The target is a GIY-YIG domain-containing protein from Pedobacter, possibly one domain of it: MMSIKKNLPLRRPLWIKDIKMEEKLNITHENLISNEDFIEFLDKRMLGNIGEGPWKSLTICHGEECFEHYGVTTYQQIRRKFESVKNLAGVYAYFIKNQKTECIYIGVSKNLSERIYQHLLESCNAWGHPRYKEAFKNYRGEVDFYYLPLGDQSKDCDYLRSIVEKILQVKYKPILHSIKL

The starting binder is a nanobody, numbered sequentially along its chain: QVQLQESGGGLVQAGGSLRLSCAASGRTSSIKIVGWFRQAPGKEREFVAAIRWSDGDTYDADSVKGRFAISRDNAKNTVYLQMNSLKPEDTAVYYCAASTIDELSFFESEFDYWGQGTQVTVSS

The two are predicted to dock like this:
């Protein structure tokens, strides 16, 4: 992040670089921010491209093929496979396996492990909202799951995650976005 | 900053009906999903039904489908659970819950605000 006033020392120099993005924005008449400029700033500074750092990834097996894939016989055993992201709040994206241009779905959750399990159940037509079950059952077998831990489980972080979610939905145009409408 | 208050519980004979109410107060503009959960003695709390605030889209658990209906009154910031054809297995404490995330979910961890619960007892 570059200062726009190169020739003058700032009385409060470098405050922009000292600010956590989730805590505040400092907007002055000298740095007017359009909606497009704000979205671009967040995208470039915080999000990067899905599938690259700081994004993390898992391969998830959807549909009833998951039992053989994970070597288990019950949904509760499958649920335990996702302990690494238990109680982790963040933004997530599903992609068709090995196809970084084919985004299936983007969402947010206070507990990524439970949300993975929910979409897996939906993909098996086992449990969930009919609209989601109808949509996710078409994406069976291995899918790529990318996630970005973001904030804690508090409701105060919900707005940050929702803003990031919207930016990503505009950028990637998920195939299943309409089920959220 | 959101408070939820359930009402309408009580004792009813099997085959009867009750309507539960959940009145929301405080920063209600932040509410995106309202749901009902229930917990029978000795059992885990389970999802019953939910409604999305923006469009009134609803979802109900298979165990209550066709018998229970969730609805809302935007003017009163109130959500209702109409319970018909009640069975003894519907006996439980019913909890209203609200989420600030506009994502349909039936897991407790996604709900931020909870009421104190109201008892429903269905006698044979």
């Amino acid at each position: 992040m570059m200062s726009i006033k190169k020739n003058l020392p700032l009385r409060r120099p470098l405050w922009i670089k000292d600010i956590k993005m989730e805590e505040k924005l400092n907007i002055t008449h000298e740095n007017l921010i359009s909606n497009e400029d704000f979205i671009e700033f967040l995208d470039k500074r915080m999000l990067g491209n899905i599938g690259e750092g700081p994004w993390k990834s898992l391969t998830i097996c959807h549909g009833e093929e998951c039992f053989e894939h994970y070597g288990v016989t019950t949904y509760q055993q499958i649920r335990r496979k996702f302990e690494s992201v238990k109680n982790l709040a963040g933004v997530y994206a599903y992609f068709i396996k090995n196809q970084k241009t084919e985004c299936i779905y983007i969402g947010v959750s206070k507990n990524l492990s439970e949300r993975i399990y929910q979409h897996l159940l939906e993909s098996c037509n086992a449990w969930g909202h009919p609209r989601y079950k109808e949509a996710f059952k078409n994406y069976r077998g291995e899918v790529d799951f990318y996630y970005l831990p973001l904030g804690d489980q508090s409701k105060d972080c919900d707005y940050l995650r929702s803003i990031v979610e919207k930016i990503l939905q505009v950028k990637y145009k998920p195939i299943l976005h309409s089920i959220k409408l | 900053q959101v408070q939820l208050q359930e009402s309408g519980g009580g004792l009813v004979q099997a085959g009867g009906s009750l309507r539960l109410s959940c009145a929301a107060s405080g920063r209600t503009s932040s509410i995106k999903i309202v749901g009902w959960f229930r917990q029978a003695p000795g059992k885990e709390r389970e999802f019953v039904a939910a409604i999305r605030w923006s469009d009134g889209d609803t979802y109900d658990a298979d165990s209550v489908k066709g018998r229970f209906a969730i609805s809302r009154d935007n003017a009163k910031n109130t959500v209702y659970l109409q319970m018909n054809s009640l069975k003894p297995e519907d006996t439980a404490v019913y909890y209203c819950a609200a989420s600030t995330i506009d994502e349909l979910s039936f897991f407790e961890s996604e709900f931020d605000y909870w009421g104190q619960g109201t008892q429903v007892t269905v006698s044979s």

The site is largely helical. The binder's CDR3 loop meets target Lys110, Glu114, Arg115, Tyr117, Gln118 and Asp158, while CDR2 reaches the target stretch from Trp127 to Arg131. All structures and binding changes here come from computation, and none has been checked by measurement.

## Positions 30, 55 and 106

What follows from changing serine 30 to arginine, aspartate 55 to phenylalanine and phenylalanine 106 to leucine? Ser30 (CDR1) grazes target Tyr159, Asp55 (CDR2) grazes target Leu181, and Phe106 (CDR3) rests against target Gln118, Trp127 and Gly128.

The mutant ranks worse. Arg30 and Phe55 make no lasting contact, Leu106 loses target Gln118, and binder Asp57 loses its hydrogen bond to target His129. Either loss may contribute.

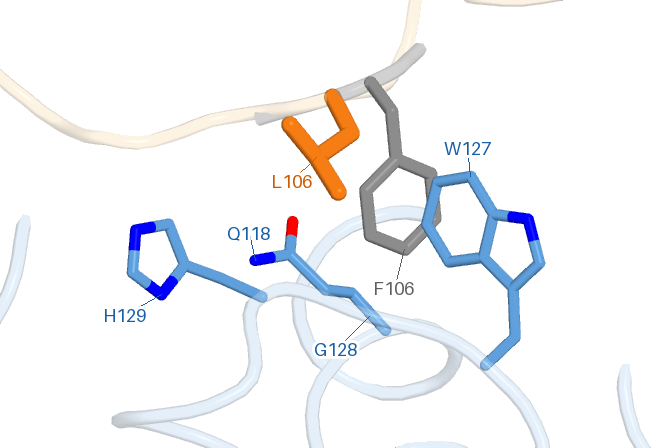
Phenylalanine 106 to leucine beside target Gln118, Trp127 and Gly128, with the old side chain gray, the new orange and the target blue. The close-ups each come from a single predicted structure, whose polar contacts are dashed; the description keeps to bonds found in a majority of the models.

## Position 30

What does serine 30 to arginine do alone, replacing that faint contact with target Tyr159?

Predicted affinity is essentially unchanged. Arg30 finds no steady partner, so the earlier drop probably involves the other edits. The starting sequence remains the working design.

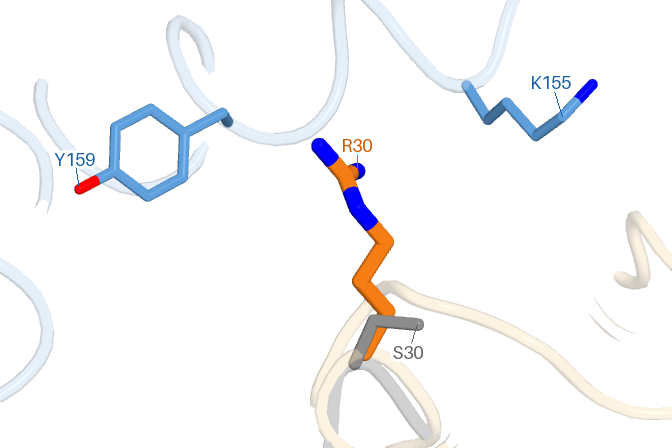
Serine 30 to arginine near target Lys155 and Tyr159.

## Position 104

How does leucine 104 to phenylalanine fare? This CDR3 leucine lies against target His129 and Tyr132, and its backbone hydrogen-bonds to target Gln118.

The calculation favors it, and it becomes the working design. Phe104 keeps the backbone bond and His129 but loses Tyr132. A flat ring may fit the histidine better, though the contacts alone do not explain the gain.

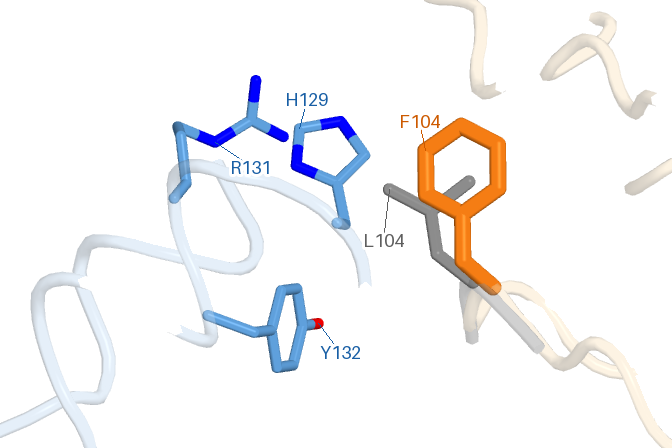
Leucine 104 to phenylalanine beside target His129, Arg131 and Tyr132.

## Positions 103, 105 and 109

What about glutamate 103 to glutamine, serine 105 to tryptophan and serine 109 to asparagine, all in CDR3? Glu103 forms salt bridges with target Arg115 and Lys180 and hydrogen-bonds to target Tyr105. The serines hydrogen-bond to target Gln118 and Glu114, respectively.

Predicted affinity falls sharply, and no reliable binding arrangement emerges. Lost charge or added bulk could be responsible.

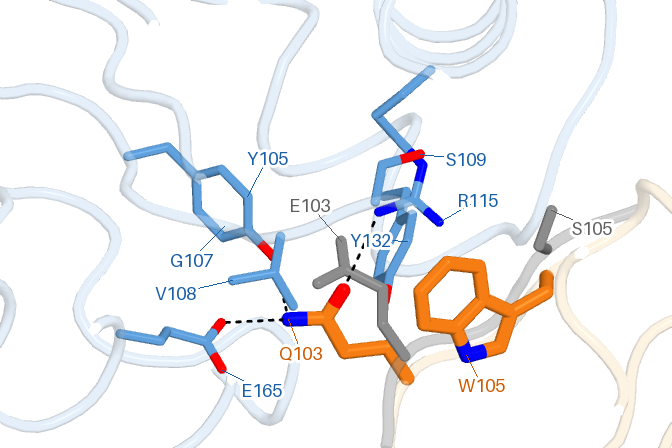
Glutamate 103 to glutamine and serine 105 to tryptophan near target Tyr105, Arg115 and Glu165.

## Position 100

Does threonine 100 to serine matter? This CDR3 threonine touches target Asp158 and hydrogen-bonds to it.

The mutant ranks about level and is not kept. Serine preserves the hydrogen bond, suggesting that threonine's methyl group adds little.

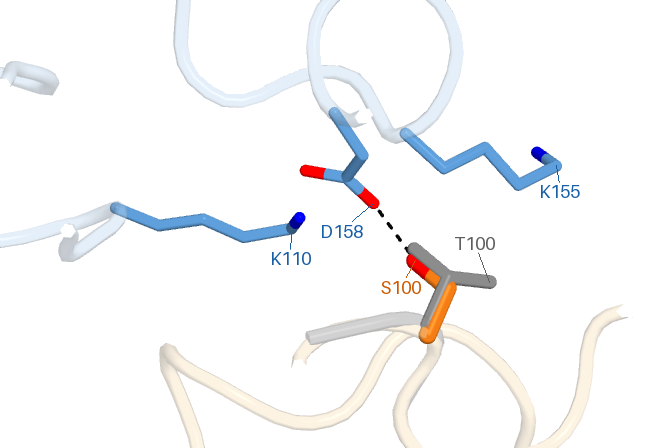
Threonine 100 to serine near target Lys110, Lys155 and Asp158.

## Position 57

What is the effect of aspartate 57 to glycine? In CDR2, Asp57 hydrogen-bonds to target His129 and forms a salt bridge with target Arg131.

The edit is predicted to weaken binding greatly. Gly57 holds neither partner, and new hydrogen bonds from binder Glu103 and Glu110 do not compensate. The carboxylate probably anchors CDR2.

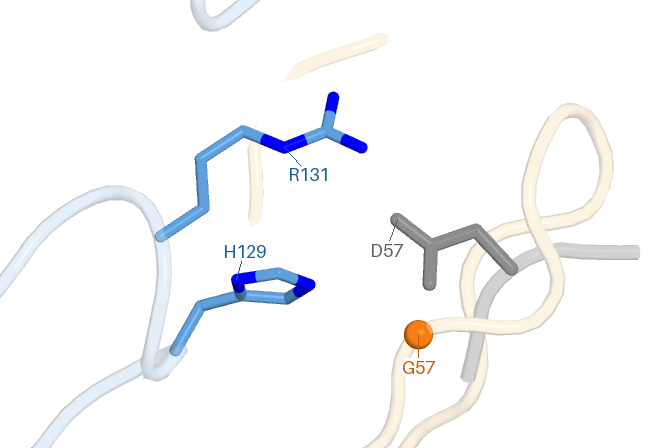
Aspartate 57 to glycine beside target His129 and Arg131.

## Positions 106, 107 and 113

How do phenylalanine 106 to lysine, phenylalanine 107 to arginine and tyrosine 113 to phenylalanine combine in CDR3? Phe106 touches target Gln118, Leu121 and Trp127; Phe107 sits against target Arg79, Glu114, Tyr117 and Gln118; Tyr113 meets target Lys155.

They are strongly disfavored, leaving the binder's placement uncertain. Two positive side chains probably substitute poorly for rings that cover target surface.

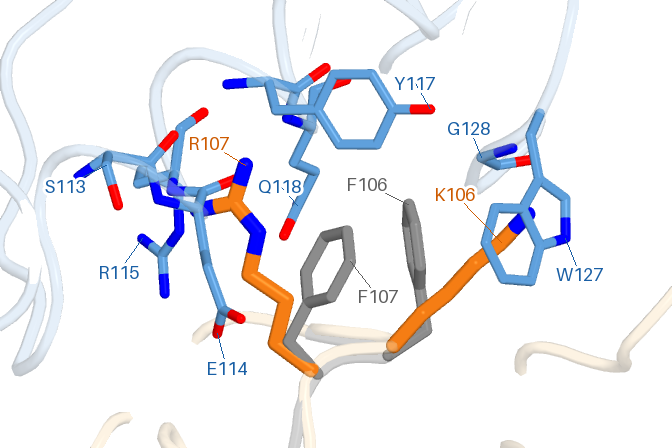
Phenylalanine 106 to lysine and phenylalanine 107 to arginine, overlaid on the working design near target Tyr117, Gln118 and Trp127.

## Positions 104, 107 and 113

What happens with phenylalanine 104 to asparagine, phenylalanine 107 to methionine and tyrosine 113 to glutamine? These rings contact target His129, the Tyr117 patch and Lys155, respectively.

The mutant ranks far worse, with no dependable model of the complex. Three rings go at once, so lost packing is plausible but cannot be assigned to one.

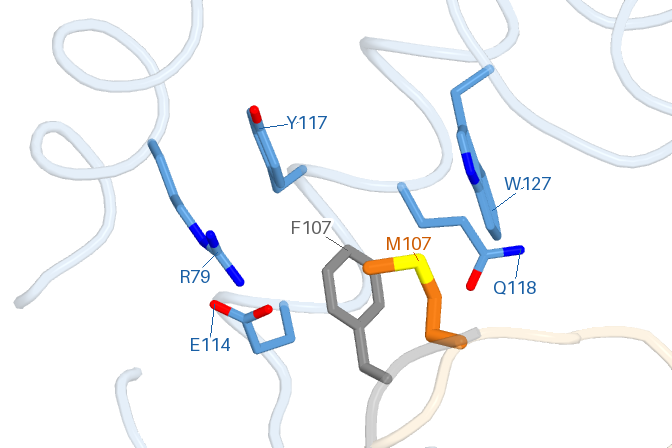
Phenylalanine 107 to methionine among target Arg79, Glu114, Tyr117 and Gln118.

## Positions 103, 104 and 110

Where do glutamate 103 to serine, phenylalanine 104 to arginine and glutamate 110 to valine lead? Both CDR3 glutamates pair with target Arg115, and Phe104 leans on target His129.

Predicted affinity falls steeply, and the binder cannot be placed with confidence. Removing two acids and adding a base probably clashes with this positive region.

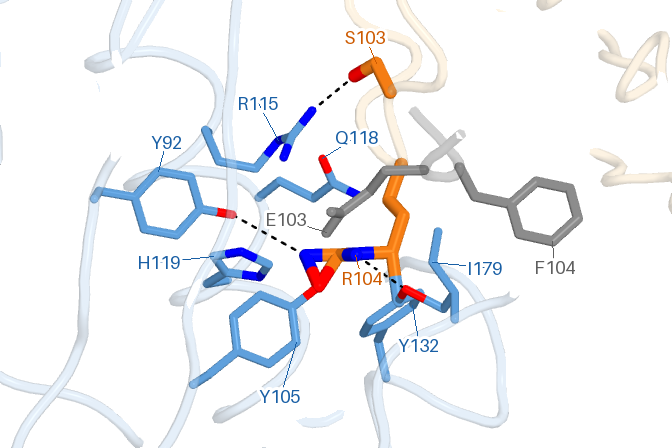
Glutamate 103 to serine and phenylalanine 104 to arginine near target Tyr105, Arg115 and Tyr132.

## Position 110

How does glutamate 110 to isoleucine fare alone? Besides pairing with target Arg115, Glu110 hydrogen-bonds to target Ser109 and the backbone of target Lys110.

The calculation strongly disfavors it and settles on no convincing arrangement. A hydrocarbon side chain can make none of those bonds, which likely explains the loss.

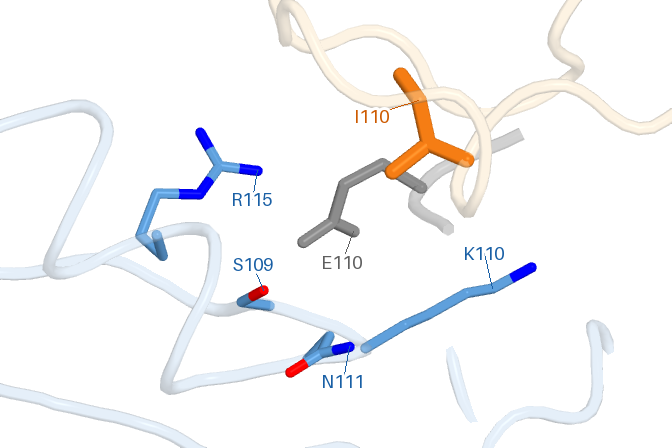
Glutamate 110 to isoleucine beside target Ser109, Lys110 and Arg115.

## Positions 105, 106 and 109

What comes of serine 105 to glycine, phenylalanine 106 to tryptophan and serine 109 to asparagine? The serines bond to target Gln118 and Glu114, while Phe106 touches target Gln118, Leu121 and Trp127.

This mutant ranks much worse, and its position on the target is unresolved. A looser loop, crowding or lost hydrogen bonds could each contribute.

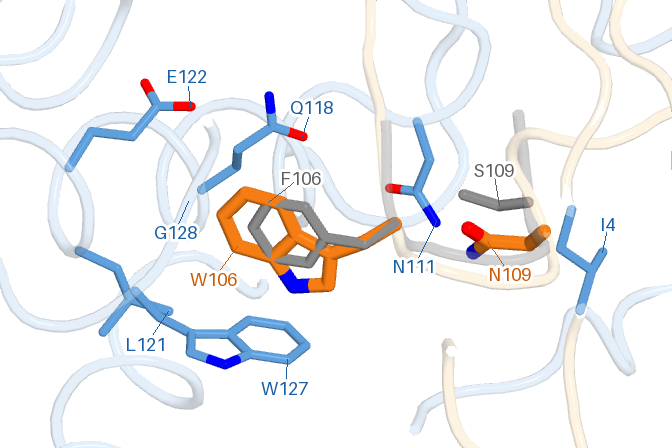
Phenylalanine 106 to tryptophan and serine 109 to asparagine near target Asn111, Gln118 and Trp127.

## Positions 52, 59 and 107

How about arginine 52 to serine, tyrosine 59 to serine and phenylalanine 107 to tryptophan? In CDR2, Arg52 hydrogen-bonds to target Lys180's backbone, and Tyr59 to target Trp127 and Gly128's backbone. Phe107 covers the target's Tyr117 patch.

Predicted affinity falls. Trp107 adds hydrogen bonds to target Gln118 and Glu114's backbone, but Ser52 only brushes target Leu181 and Ser59 retains just target His129. Binder Thr100 also loses its bond to target Asp158. The shortened CDR2 side chains may cost more than tryptophan offers.

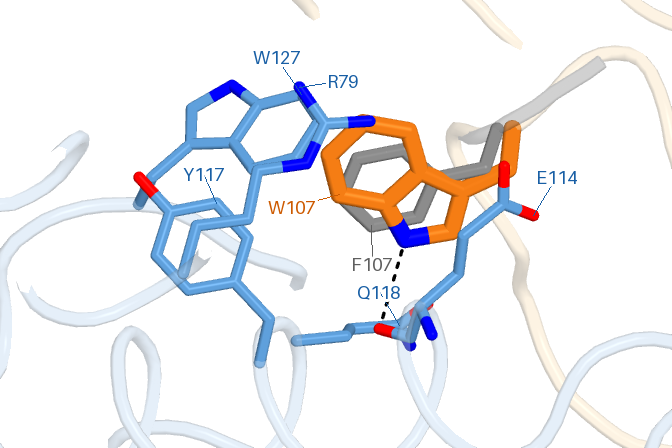
Phenylalanine 107 to tryptophan among target Glu114, Tyr117, Gln118 and Trp127.

## Position 107

What does phenylalanine 107 to lysine do, where the ring meets target Arg79, Glu114, Tyr117 and Gln118?

It is predicted to weaken binding severely, with no trustworthy placement. Although lysine could pair with Glu114, this patch seems to need a broad nonpolar face.

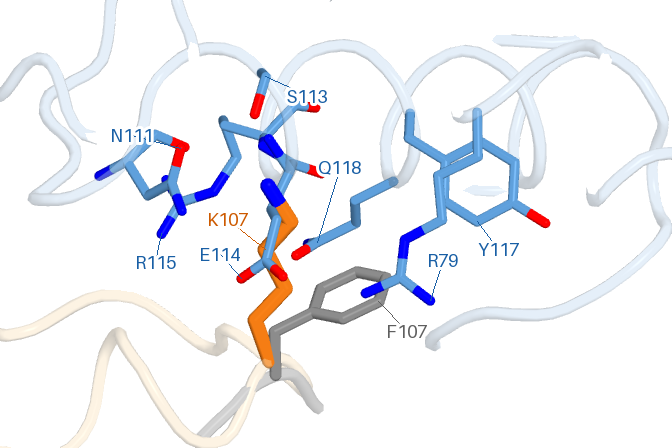
Phenylalanine 107 to lysine, overlaid on the working design near target Arg79, Glu114 and Tyr117.

## Positions 102, 105 and 107

What results from aspartate 102 to alanine, serine 105 to aspartate and phenylalanine 107 to tyrosine? Asp102 (CDR3) skims target Lys180, Ser105 bonds to target Gln118, and Phe107 lies on the target's Tyr117 patch.

The combination ranks far worse and gives no credible complex. Asp105 might be repelled by target Glu114, or tyrosine's hydroxyl might not fit; the cause stays open.

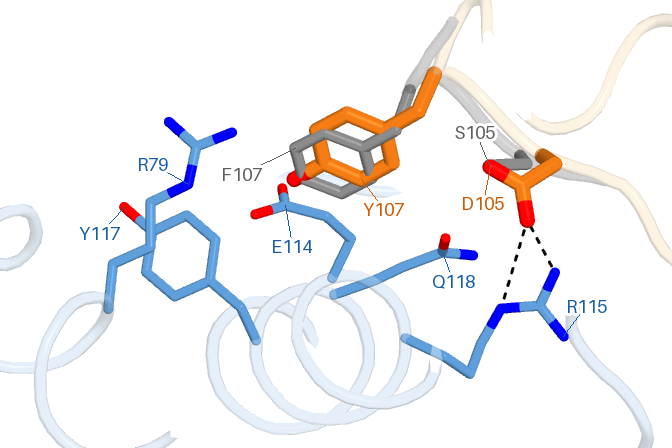
Serine 105 to aspartate and phenylalanine 107 to tyrosine near target Glu114, Tyr117 and Gln118.

## Position 104 again

What does phenylalanine 104 to serine change, given the ring's contact with target His129 and the backbone bond to target Gln118?

Predicted affinity falls heavily, and the binding geometry becomes uncertain. Serine could still offer the backbone bond, so the missing nonpolar bulk is the likelier cause.

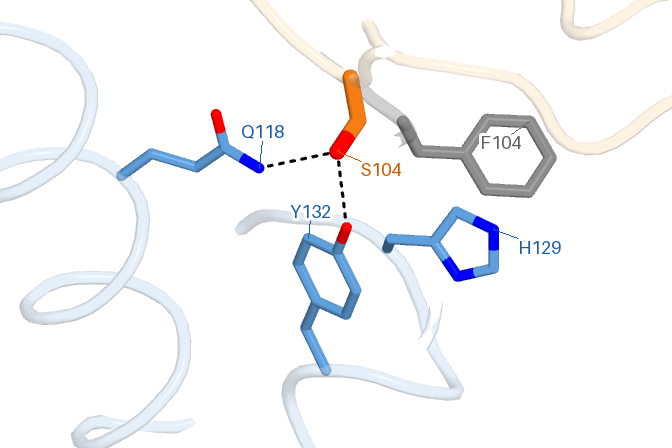
Phenylalanine 104 to serine near target Gln118, His129 and Tyr132.

## Positions 58, 100 and 106

How do threonine 58 to alanine, threonine 100 to serine and phenylalanine 106 to proline fare? Thr58 (CDR2) grazes target His129, Thr100 bonds to target Asp158, and Phe106 touches target Gln118, Leu121 and Trp127.

The mutant ranks better, and all three edits are kept. Ala58 and Ser100 retain the light touch and the hydrogen bond. Pro106 keeps Gln118 and Trp127 but not Leu121, and binder Tyr59 loses its bond to target Gly128. Proline may stiffen CDR3 helpfully, but the contacts do not account for the gain, and no single edit can be credited.

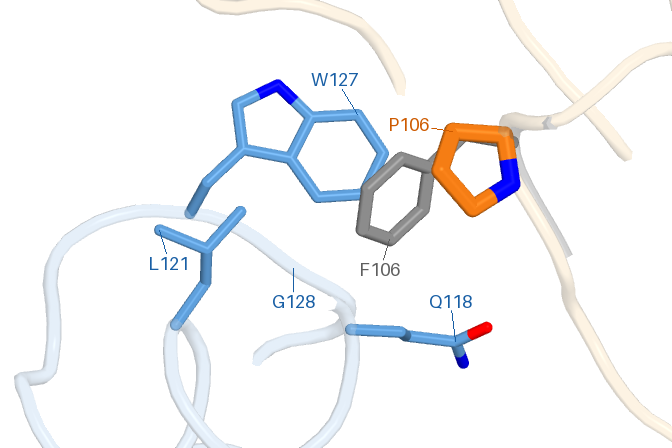
Phenylalanine 106 to proline beside target Gln118, Leu121 and Trp127.

## What the predictions favor

This last mutant is the best overall. With Ala58, Ser100, Phe104 and Pro106, it ranks far better than the start, and its modelled interface is moderately confident.

Its sequence is: QVQLQESGGGLVQAGGSLRLSCAASGRTSSIKIVGWFRQAPGKEREFVAAIRWSDGDAYDADSVKGRFAISRDNAKNTVYLQMNSLKPEDTAVYYCAASSIDEFSPFESEFDYWGQGTQVTVSS

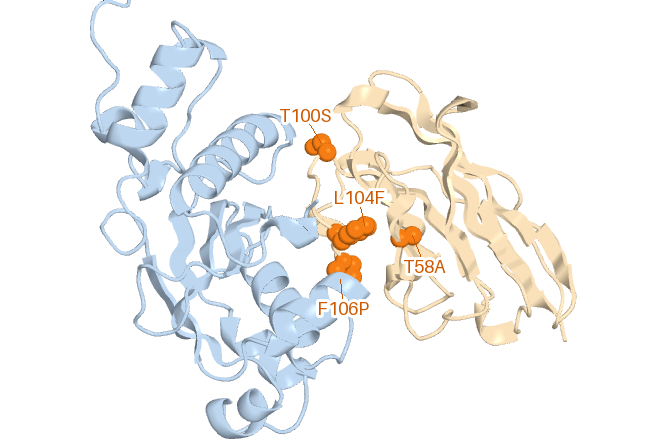
The final complex, with the target pale blue, the binder pale orange and the changed side chains as orange spheres.

The predictions favor acids facing the target's positive groups: binder Asp57 at Arg131 and binder Glu110 at Arg115. Binder Glu103, paired with target Lys180, probably belongs with them, though it is never edited alone.

They also favor phenylalanine at binder 104, against target His129, and at binder 107, against target Tyr117. Either serine or threonine at binder 100 serves target Asp158, and proline suits binder 106 in the combination tried. Avoid stripping the acids from 57 or 110, putting a small polar residue at 104, or bringing positive charge to 107.